The target is a PTS EIIA type-2 domain-containing protein from Enterococcus: MLNQDFVYFDEEYSTAQELLSSVAKDLYEKGYVKETYEQSIISREEKYPTGLKLAGLNVAICHTEPKNVTKNTFFLVKPAKPVVFRNAETLELLPVDLVIGLVFTDGKIHLKNLSSLAQLFTNQQFIEEIKLADSKEKLMSVFSHFAQLGGEETCSE

The starting design is a 67-residue minibinder: NEKEKQRKQFIIIAMFGSAFGNMGAVERAFRKFTKDFSRKEKLAIIELLGENFSESLADFLRELLNQ

A model of the two together, with the target as the first chain:
């Protein structure tokens, strides 16, 4: 499911824009996205914020248009301290604990992975284990374990 | 296309909102992000959510559509 190269743990970011810019540059350098991706995902988040207030965990589900992507992946950021995004529904400021990026070249695959991700977040044990994860390796282990229980298709890498 | 972005925004809120029992957020998002959609376009989204996520969510949205 997750590529170790795009799992970021315990780093500090001053703003959502800084976080997205940092990840976008890494994705571009590694050949996963086009030069247009950084501005596209930042602009999309500004106009259509993706912050979600869940039971005990605030998340952002960042994404942009497939035309900016050359190779499928996810990215995952659990920052050292919450980063302020905006709530997708209310547009109010929301301190986010976990940022998940959907980076896909195909709208159908994007929808399938979004659905699978939403279903993982119905599992309270998954949420608790994400909250307690104290390393990049633990984060990846939690996602891998619960994705296997769901049996869902993930990133083609 | 702005309509495609609005559709995806609604889908995200509907999936996650319903998963966490916040049907108020789902209803508000439905009214806000699909307000300029035809009945046929709204039904297509509802069927997509039923087929790919939750029949219960689709049923809820069908009830909203018929109000």
């Amino acid at each position: 499911m997750l590529n170790q190269d795009f799992v970021y743990f315990d780093e500090e970011y001053s703003t959502a824009q800084e976080l997205l810019s940092s990840v976008a540059k890494d994705l571009y350098e590694k050949g996963y996205v086009k030069e247009t991706y950084e501005q596209s995902i930042i602009s999309r988040e500004e106009k259509y914020p993706t912050g979600l207030k869940l039971a005990g965990l605030n998340v952002a589900i960042c994404h942009t248009e497939p035309k900016n992507v050359t190779k499928n992946t996810f990215f995952l950021v659990k920052p050292a301290k919450p980063v302020v995004f905006r709530n997708a529904e209310t547009l109010e400021l929301l301190p986010v604990d976990l940022v998940i990026g959907l980076v896909f070249t195909d709208g159908k695959i994007h929808l399938k992975n979004l659905s699978s991700l939403a279903q993982l977040f119905t599992n309270q044990q998954f949420i608790e284990e994400i909250k307690l994860a104290d390393s990049k390796e633990k984060l990846m282990s939690v996602f891998s374990h619960f994705a296997q229980l769901g049996g869902e298709e993930t990133c083609s890498e | 296309n702005e309509k495609e972005k609005q559709r995806k925004q609604f889908i995200i809120i509907a999936m996650f909102g319903s998963a966490f029992g916040n049907m108020g957020a789902v209803e508000r998002a439905f009214r806000k992000f699909t307000k300029d959609f035809s009945r046929k376009e709204k039904l297509a989204i509802i069927e997509l959510l039923g087929e790919n996520f939750s029949e219960s969510l689709a049923d809820f949205l069908r009830e909203l559509l018929n109000q």

The target's site has a hydrophobic patch, including Leu52, Leu54, Ile61, Leu114, Ala118 and Phe121, and a more polar region with Arg44, Lys47, Tyr48 and Glu89. The binder lays its first helix across both. Its second helix reaches target Tyr48 and Glu89, while its third helix and the following loop meet the target helix bearing Leu111 and Ser115.

All structures and binding outcomes here come from computation, not measurement. Each round mutates the baseline, meaning the best binder so far.

## Round 1: p.Ile13Lys

Following p.Ile13Lys, predicted binding is reduced. Ile13, in the binder's first helix, rests against target Ala88 and Glu89. Lysine might seem a natural partner for that glutamate, but the variant cannot be placed reliably on the target, so there are no new contacts to interpret. Ile13 stays.

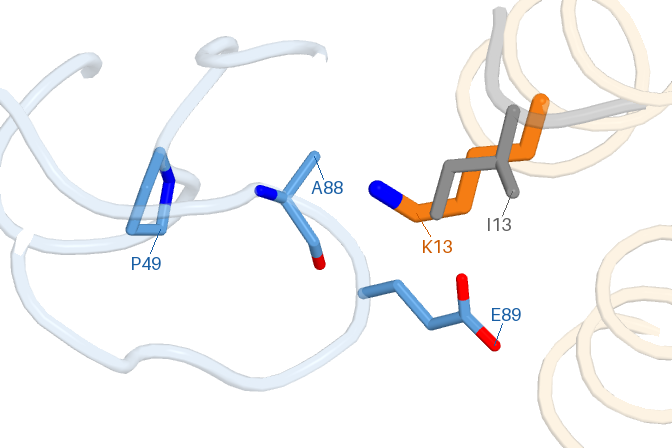
The p.Ile13Lys site, with the old side chain gray, the new one orange, and target Pro49, Ala88 and Glu89 blue. Throughout, dashed lines are the polar contacts of just the one model drawn; a bond that most other predictions lack is treated as absent in the text.

## Round 2: p.Phe20Gln

Modelled with the target, the p.Phe20Gln variant appears to be a far stronger binder. In the first helix, Phe20 lies against target Leu54, Ala55, Phe121 and Ile127. Glutamine keeps the Leu54 contact and hydrogen-bonds to the backbones of Ala55 and Phe121, probably satisfying polar groups that a phenyl ring cannot. Binder Ile12 and Arg28 also gain packing against target Leu52 and Glu89, respectively. This variant becomes the baseline.

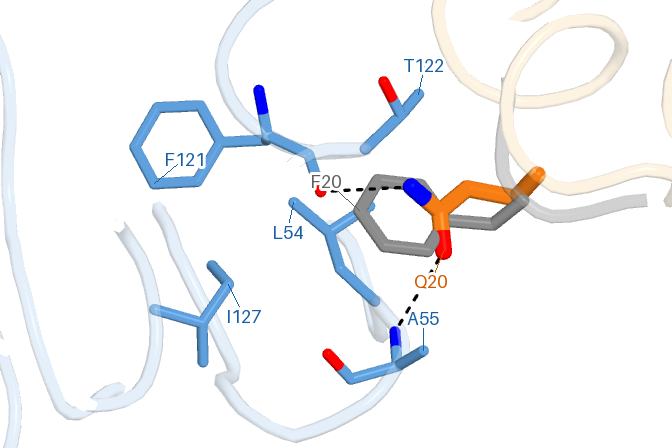
The p.Phe20Gln site with target Leu54, Ala55, Phe121, Thr122 and Ile127.

## Round 3: p.Phe16Leu

Judged against the baseline, p.Phe16Leu confers greatly diminished predicted binding. Phe16 projects from the first helix among target Leu52, Leu54, Ile61, Leu114, Leu117 and Ala118. With leucine, the binder docks differently, and this residue meets target Ile61, His63, Leu102 and Leu114. Leucine is hydrophobic but perhaps too small to fill the ring's space. Phe16 is kept.

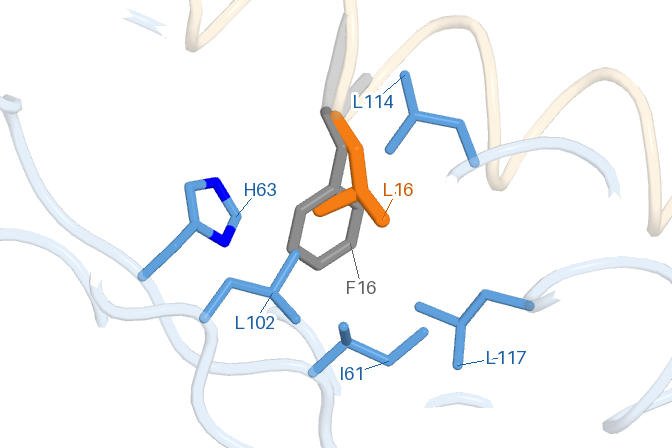
The p.Phe16Leu site with target Ile61, His63, Leu102, Leu114 and Leu117, the old binder overlaid on the new pose.

## Round 4: p.Phe33Leu

Should the binder carry p.Phe33Leu, its affinity is expected to fall sharply. Phe33, in the second helix, leans on target Tyr48, whereas leucine finds no lasting contact and the binder sits differently. The pairing of two aromatic rings may help orient the binder. The mutation is dropped.

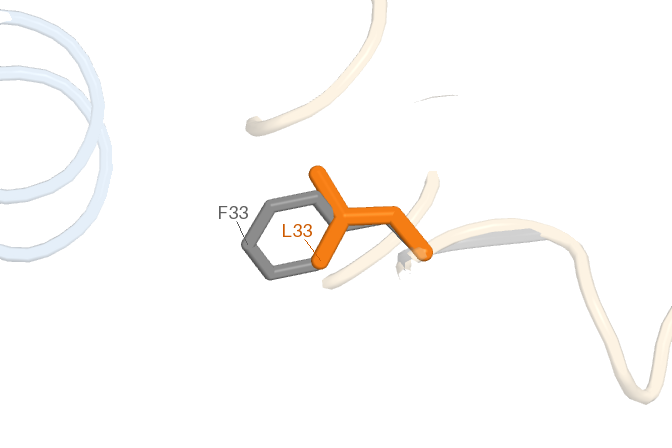
The p.Phe33Leu site, the old binder overlaid on the new pose, with no target residue near enough to draw.

## Round 5: p.Gln6Tyr

Introducing p.Gln6Tyr greatly lowers predicted affinity. First-helix Gln6 also lies against target Tyr48, but tyrosine holds no consistent contact. The binder shifts, losing its Gln9 hydrogen bond to the target's Ala88 backbone and the packing of Ile13 and Arg28 against target Glu89. A bulky, rigid ring seems to fit poorly here, and Gln6 stays.

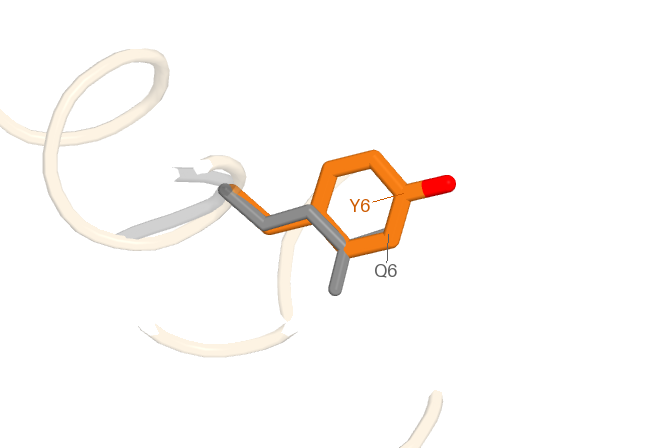
The p.Gln6Tyr site, the old binder overlaid on the new pose, with no target residue in drawing range.

## Round 6: p.Ile13Val

Following p.Ile13Val, computed binding is much reduced. The binder adopts another pose, in which residue 13 meets target Leu114 instead of Ala88 and Glu89. Valine is only one carbon smaller, so together with the lysine result this suggests that isoleucine's particular shape matters. The baseline is unchanged.

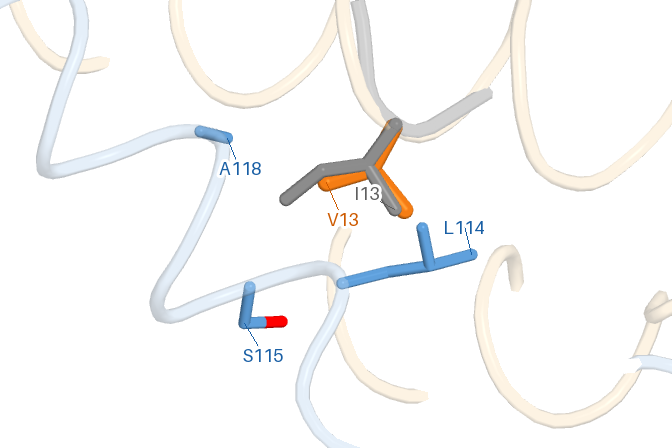
The p.Ile13Val site with target Leu114, Ser115 and Ala118, the old binder overlaid on the new pose.

## Round 7: p.Phe53Met

The modelled p.Phe53Met variant appears to be a far weaker binder. Phe53, in the loop after the third helix, covers target Ser115, Ala118 and Gln119. Methionine only grazes target Tyr48 and Ala88 in a rearranged complex. A flexible chain may be a poor substitute for a flat ring against the target helix. Phe53 remains.

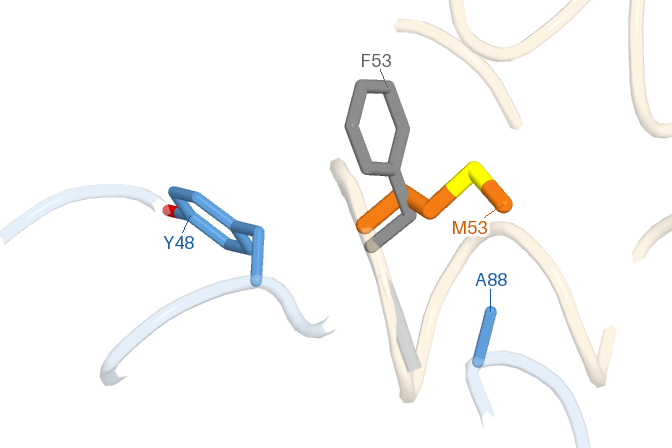
The p.Phe53Met site with target Tyr48 and Ala88, the old binder overlaid on the new pose.

## Round 8: p.Glu2Asp

Compared with the baseline, p.Glu2Asp confers much weaker predicted binding. At the start of the first helix, Glu2 forms a salt bridge with target Lys47 and both touches and hydrogen-bonds to Tyr48. Aspartate has no stable partner, and the pose changes. Since the charge is the same, shorter reach is the likely cause. Glu2 is kept.

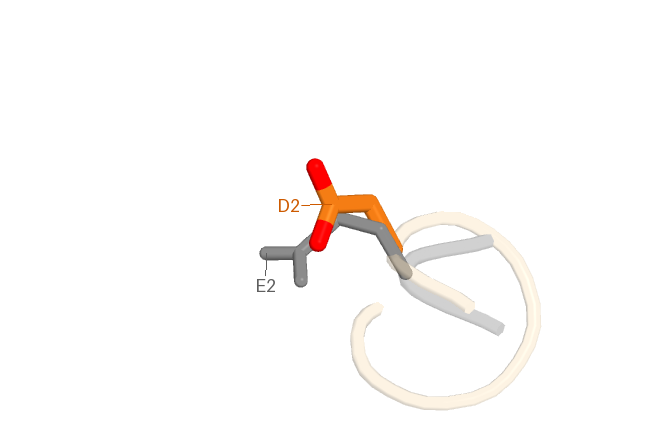
The p.Glu2Asp site, the old binder overlaid on the new pose, with no target residue close enough to show.

## Round 9: p.Phe16Glu

Should the binder carry p.Phe16Glu, its affinity is predicted to drop steeply. Of the ring's hydrophobic partners, glutamate retains only target Leu52, adding a hydrogen bond to the Lys53 backbone. Binder Gln20 loses its packing and backbone hydrogen bonds. Gains elsewhere, including a salt bridge from binder Lys5 to target Glu65, do not compensate. Both substitutions at position 16 suggest that this patch needs a large nonpolar ring, and Phe16 stays.

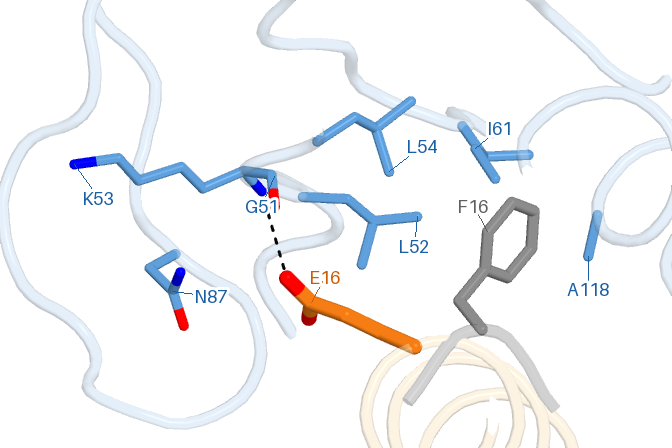
The p.Phe16Glu site with target residues including Leu52, Lys53, Leu54 and Ile61.

## Round 10: p.Phe53Tyr

Introducing p.Phe53Tyr lowers computed affinity by a wide margin. The binder docks differently, and residue 53 leaves target Ser115, Ala118 and Gln119 to hydrogen-bond with Arg44 and His63 and lie against Tyr48. The added hydroxyl may be hard to accommodate in the original location. Note that new hydrogen bonds need not mean a better interface. The mutation is dropped.

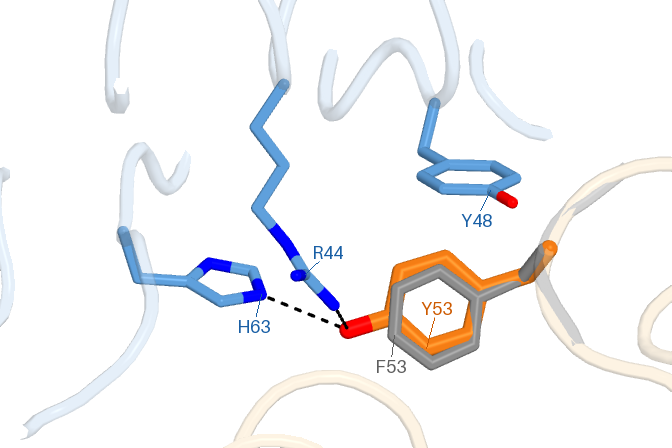
The p.Phe53Tyr site with target Arg44, Tyr48 and His63, the old binder overlaid on the new pose.

## Round 11: p.Gln9Ile

Following p.Gln9Ile, predicted binding is greatly reduced. First-helix Gln9 touches target Tyr48 and hydrogen-bonds to the backbones of Pro49 and Ala88. Isoleucine's side chain cannot make such bonds, which plausibly explains the loss, although the variant yields no trustworthy pose to inspect. Gln9 remains.

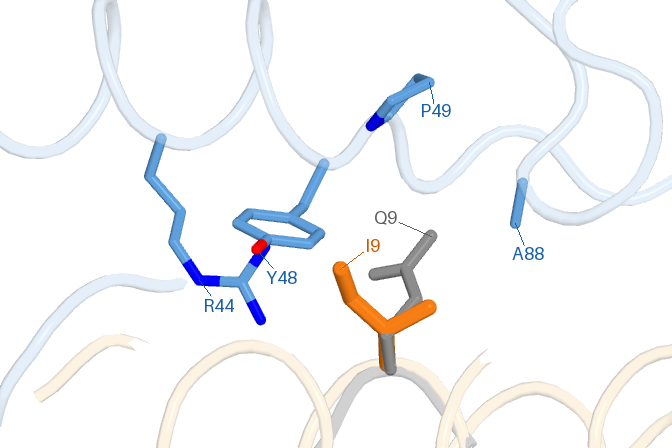
The p.Gln9Ile variant overlaid on the earlier design's pose, with target Arg44, Tyr48, Pro49 and Ala88.

## Round 12: p.Arg28Asn

In the modelled complex, p.Arg28Asn seems to make a much weaker binder. Arg28 reaches from the second helix to pack and form a salt bridge with target Glu89. Asparagine makes no persistent contact, probably because it is short and neutral. As the binder shifts, Gln9 loses its bond to target Ala88, Ile13 leaves target Glu89, and Phe16 leaves target Leu54. Arg28 is kept.

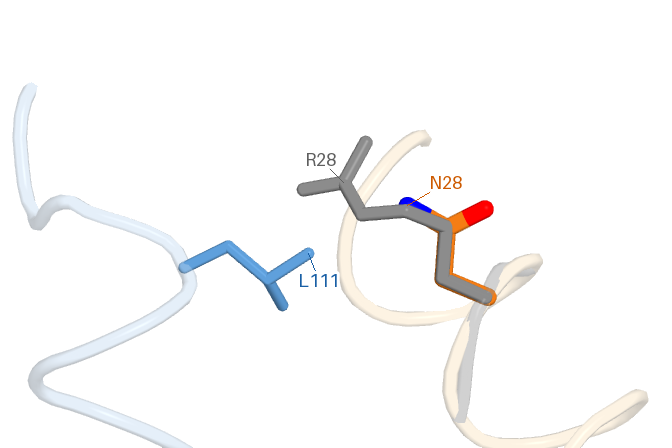
The p.Arg28Asn site with target Leu111, the old binder overlaid on the new pose.

## Round 13: p.Lys8Asp

Judged against the baseline, p.Lys8Asp confers improved predicted binding. First-helix Lys8 only brushes target Arg44, whereas aspartate forms a salt bridge with it. Reversing the charge probably turns a repulsion into an attraction. Binder Ile12 also gains contact with target His63. The baseline is now p.Lys8Asp+p.Phe20Gln.

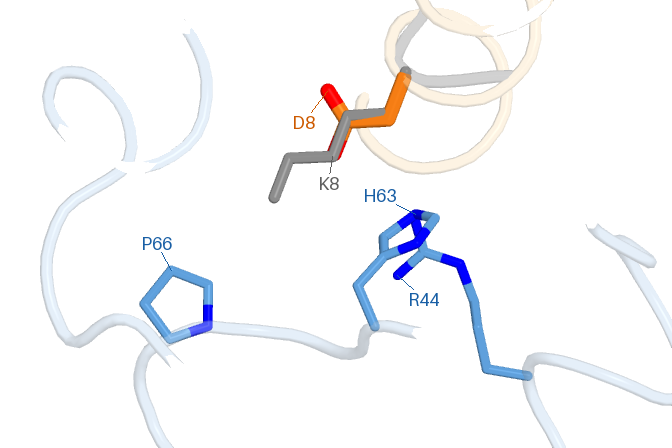
The p.Lys8Asp site with target Arg44, His63 and Pro66.

## Round 14: p.Ala25Ser

Should the binder carry p.Ala25Ser, its affinity is expected to hold about steady. Second-helix Ala25 scarcely reaches target Glu89, while serine hydrogen-bonds to it. That bond may do little more than replace bonds to water. The baseline keeps Ala25.

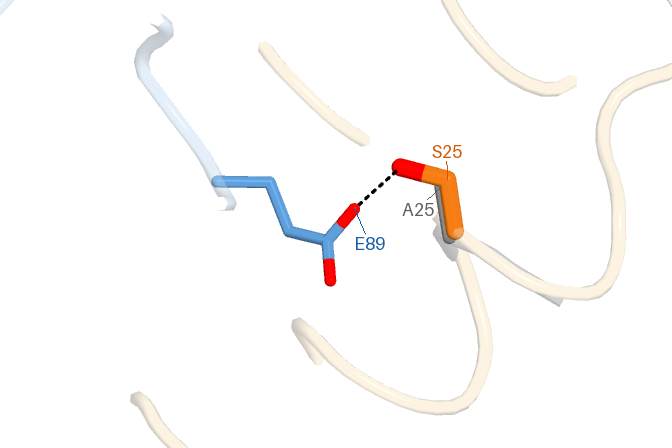
The p.Ala25Ser site with target Glu89.

## Round 15: p.Gln6Arg

Introducing p.Gln6Arg leaves predicted affinity about the same. Arginine rests against target Tyr48 as glutamine does. Given the earlier tyrosine result, this position seems to accept a flexible chain more readily than a ring. Gln6 stays.

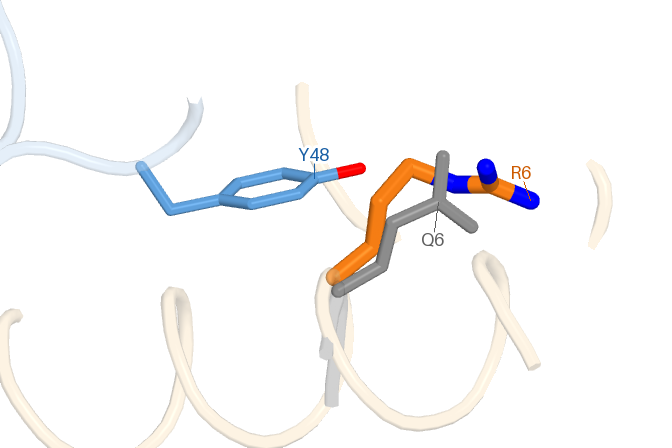
The p.Gln6Arg site with target Tyr48.

## Round 16: p.Lys5Leu

Following p.Lys5Leu, computed binding is essentially unaltered. First-helix Lys5 lies against target Arg44 and Tyr48. Leucine keeps only Tyr48, against which binder Glu2 also gains packing. The positive charge appears dispensable, but the mutation is not carried forward.

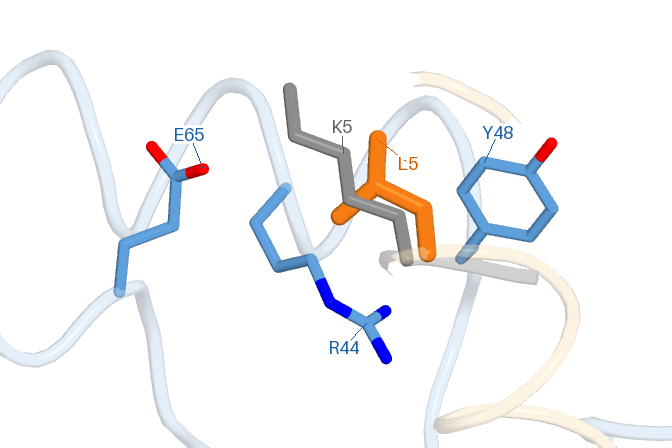
The p.Lys5Leu site with target Arg44, Tyr48 and Glu65.

## Round 17: p.Phe53His

Modelled with the target, the p.Phe53His variant seems little different as a binder. Histidine gives up target Ala118 and Gln119 but stays against Ser115 and hydrogen-bonds to it. Binder Ala19 gains contact with target Ala118, while binder Met15 and Asn52 lose target Leu111, and binder Phe16 loses target Phe121. These changes may roughly cancel. A compact ring seems to suit the position better than methionine or tyrosine, though those were tried on an earlier baseline. Phe53 remains.

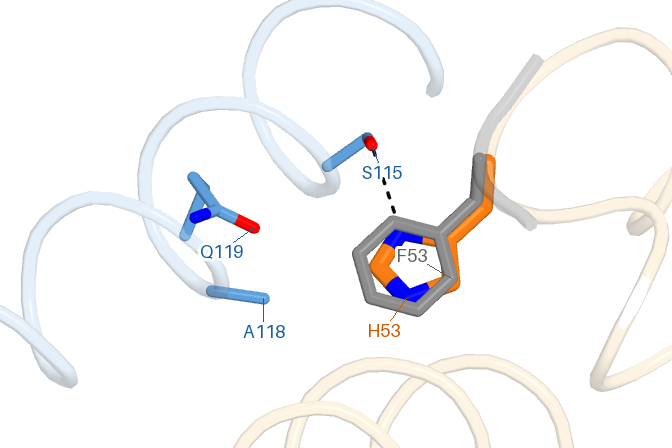
The p.Phe53His site with target Ser115, Ala118 and Gln119.

## What the predictions favor

The best design overall is p.Lys8Asp+p.Phe20Gln, which has a confidently modelled interface and is predicted to bind far better than the start: NEKEKQRDQFIIIAMFGSAQGNMGAVERAFRKFTKDFSRKEKLAIIELLGENFSESLADFLRELLNQ

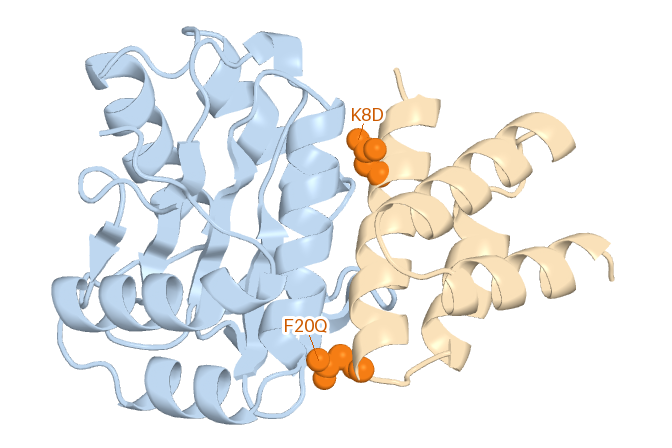
The whole final complex, with the target pale blue, the binder pale orange, and binder Asp8 and Gln20 as orange spheres.

The predictions favor an interface carried mainly by the binder's first helix. It needs a large aromatic ring at position 16 for the target's hydrophobic patch, with nonpolar Ile12 and Met15 nearby, and isoleucine at 13 against target Ala88 and Glu89. Glutamines at 9 and 20 supply hydrogen bonds to the target's backbone.

Around this center, the favored charges complement the target's: glutamate at binder position 2 for Lys47, aspartate at 8 for Arg44, and arginine at 28 for Glu89. Phenylalanine suits position 33 against target Tyr48, and phenylalanine or histidine suits 53 beside target Ser115. Leucine at 5, arginine at 6 and serine at 25 are each tolerated without clear benefit.

The predictions argue against shortening the side chains at 2, 13, 16, 28 and 33, putting lysine at 13 or glutamate at 16, removing the amide at 9, and placing tyrosine at 6 or 53 or methionine at 53. Against this target, even a conservative substitution can change the whole modelled pose.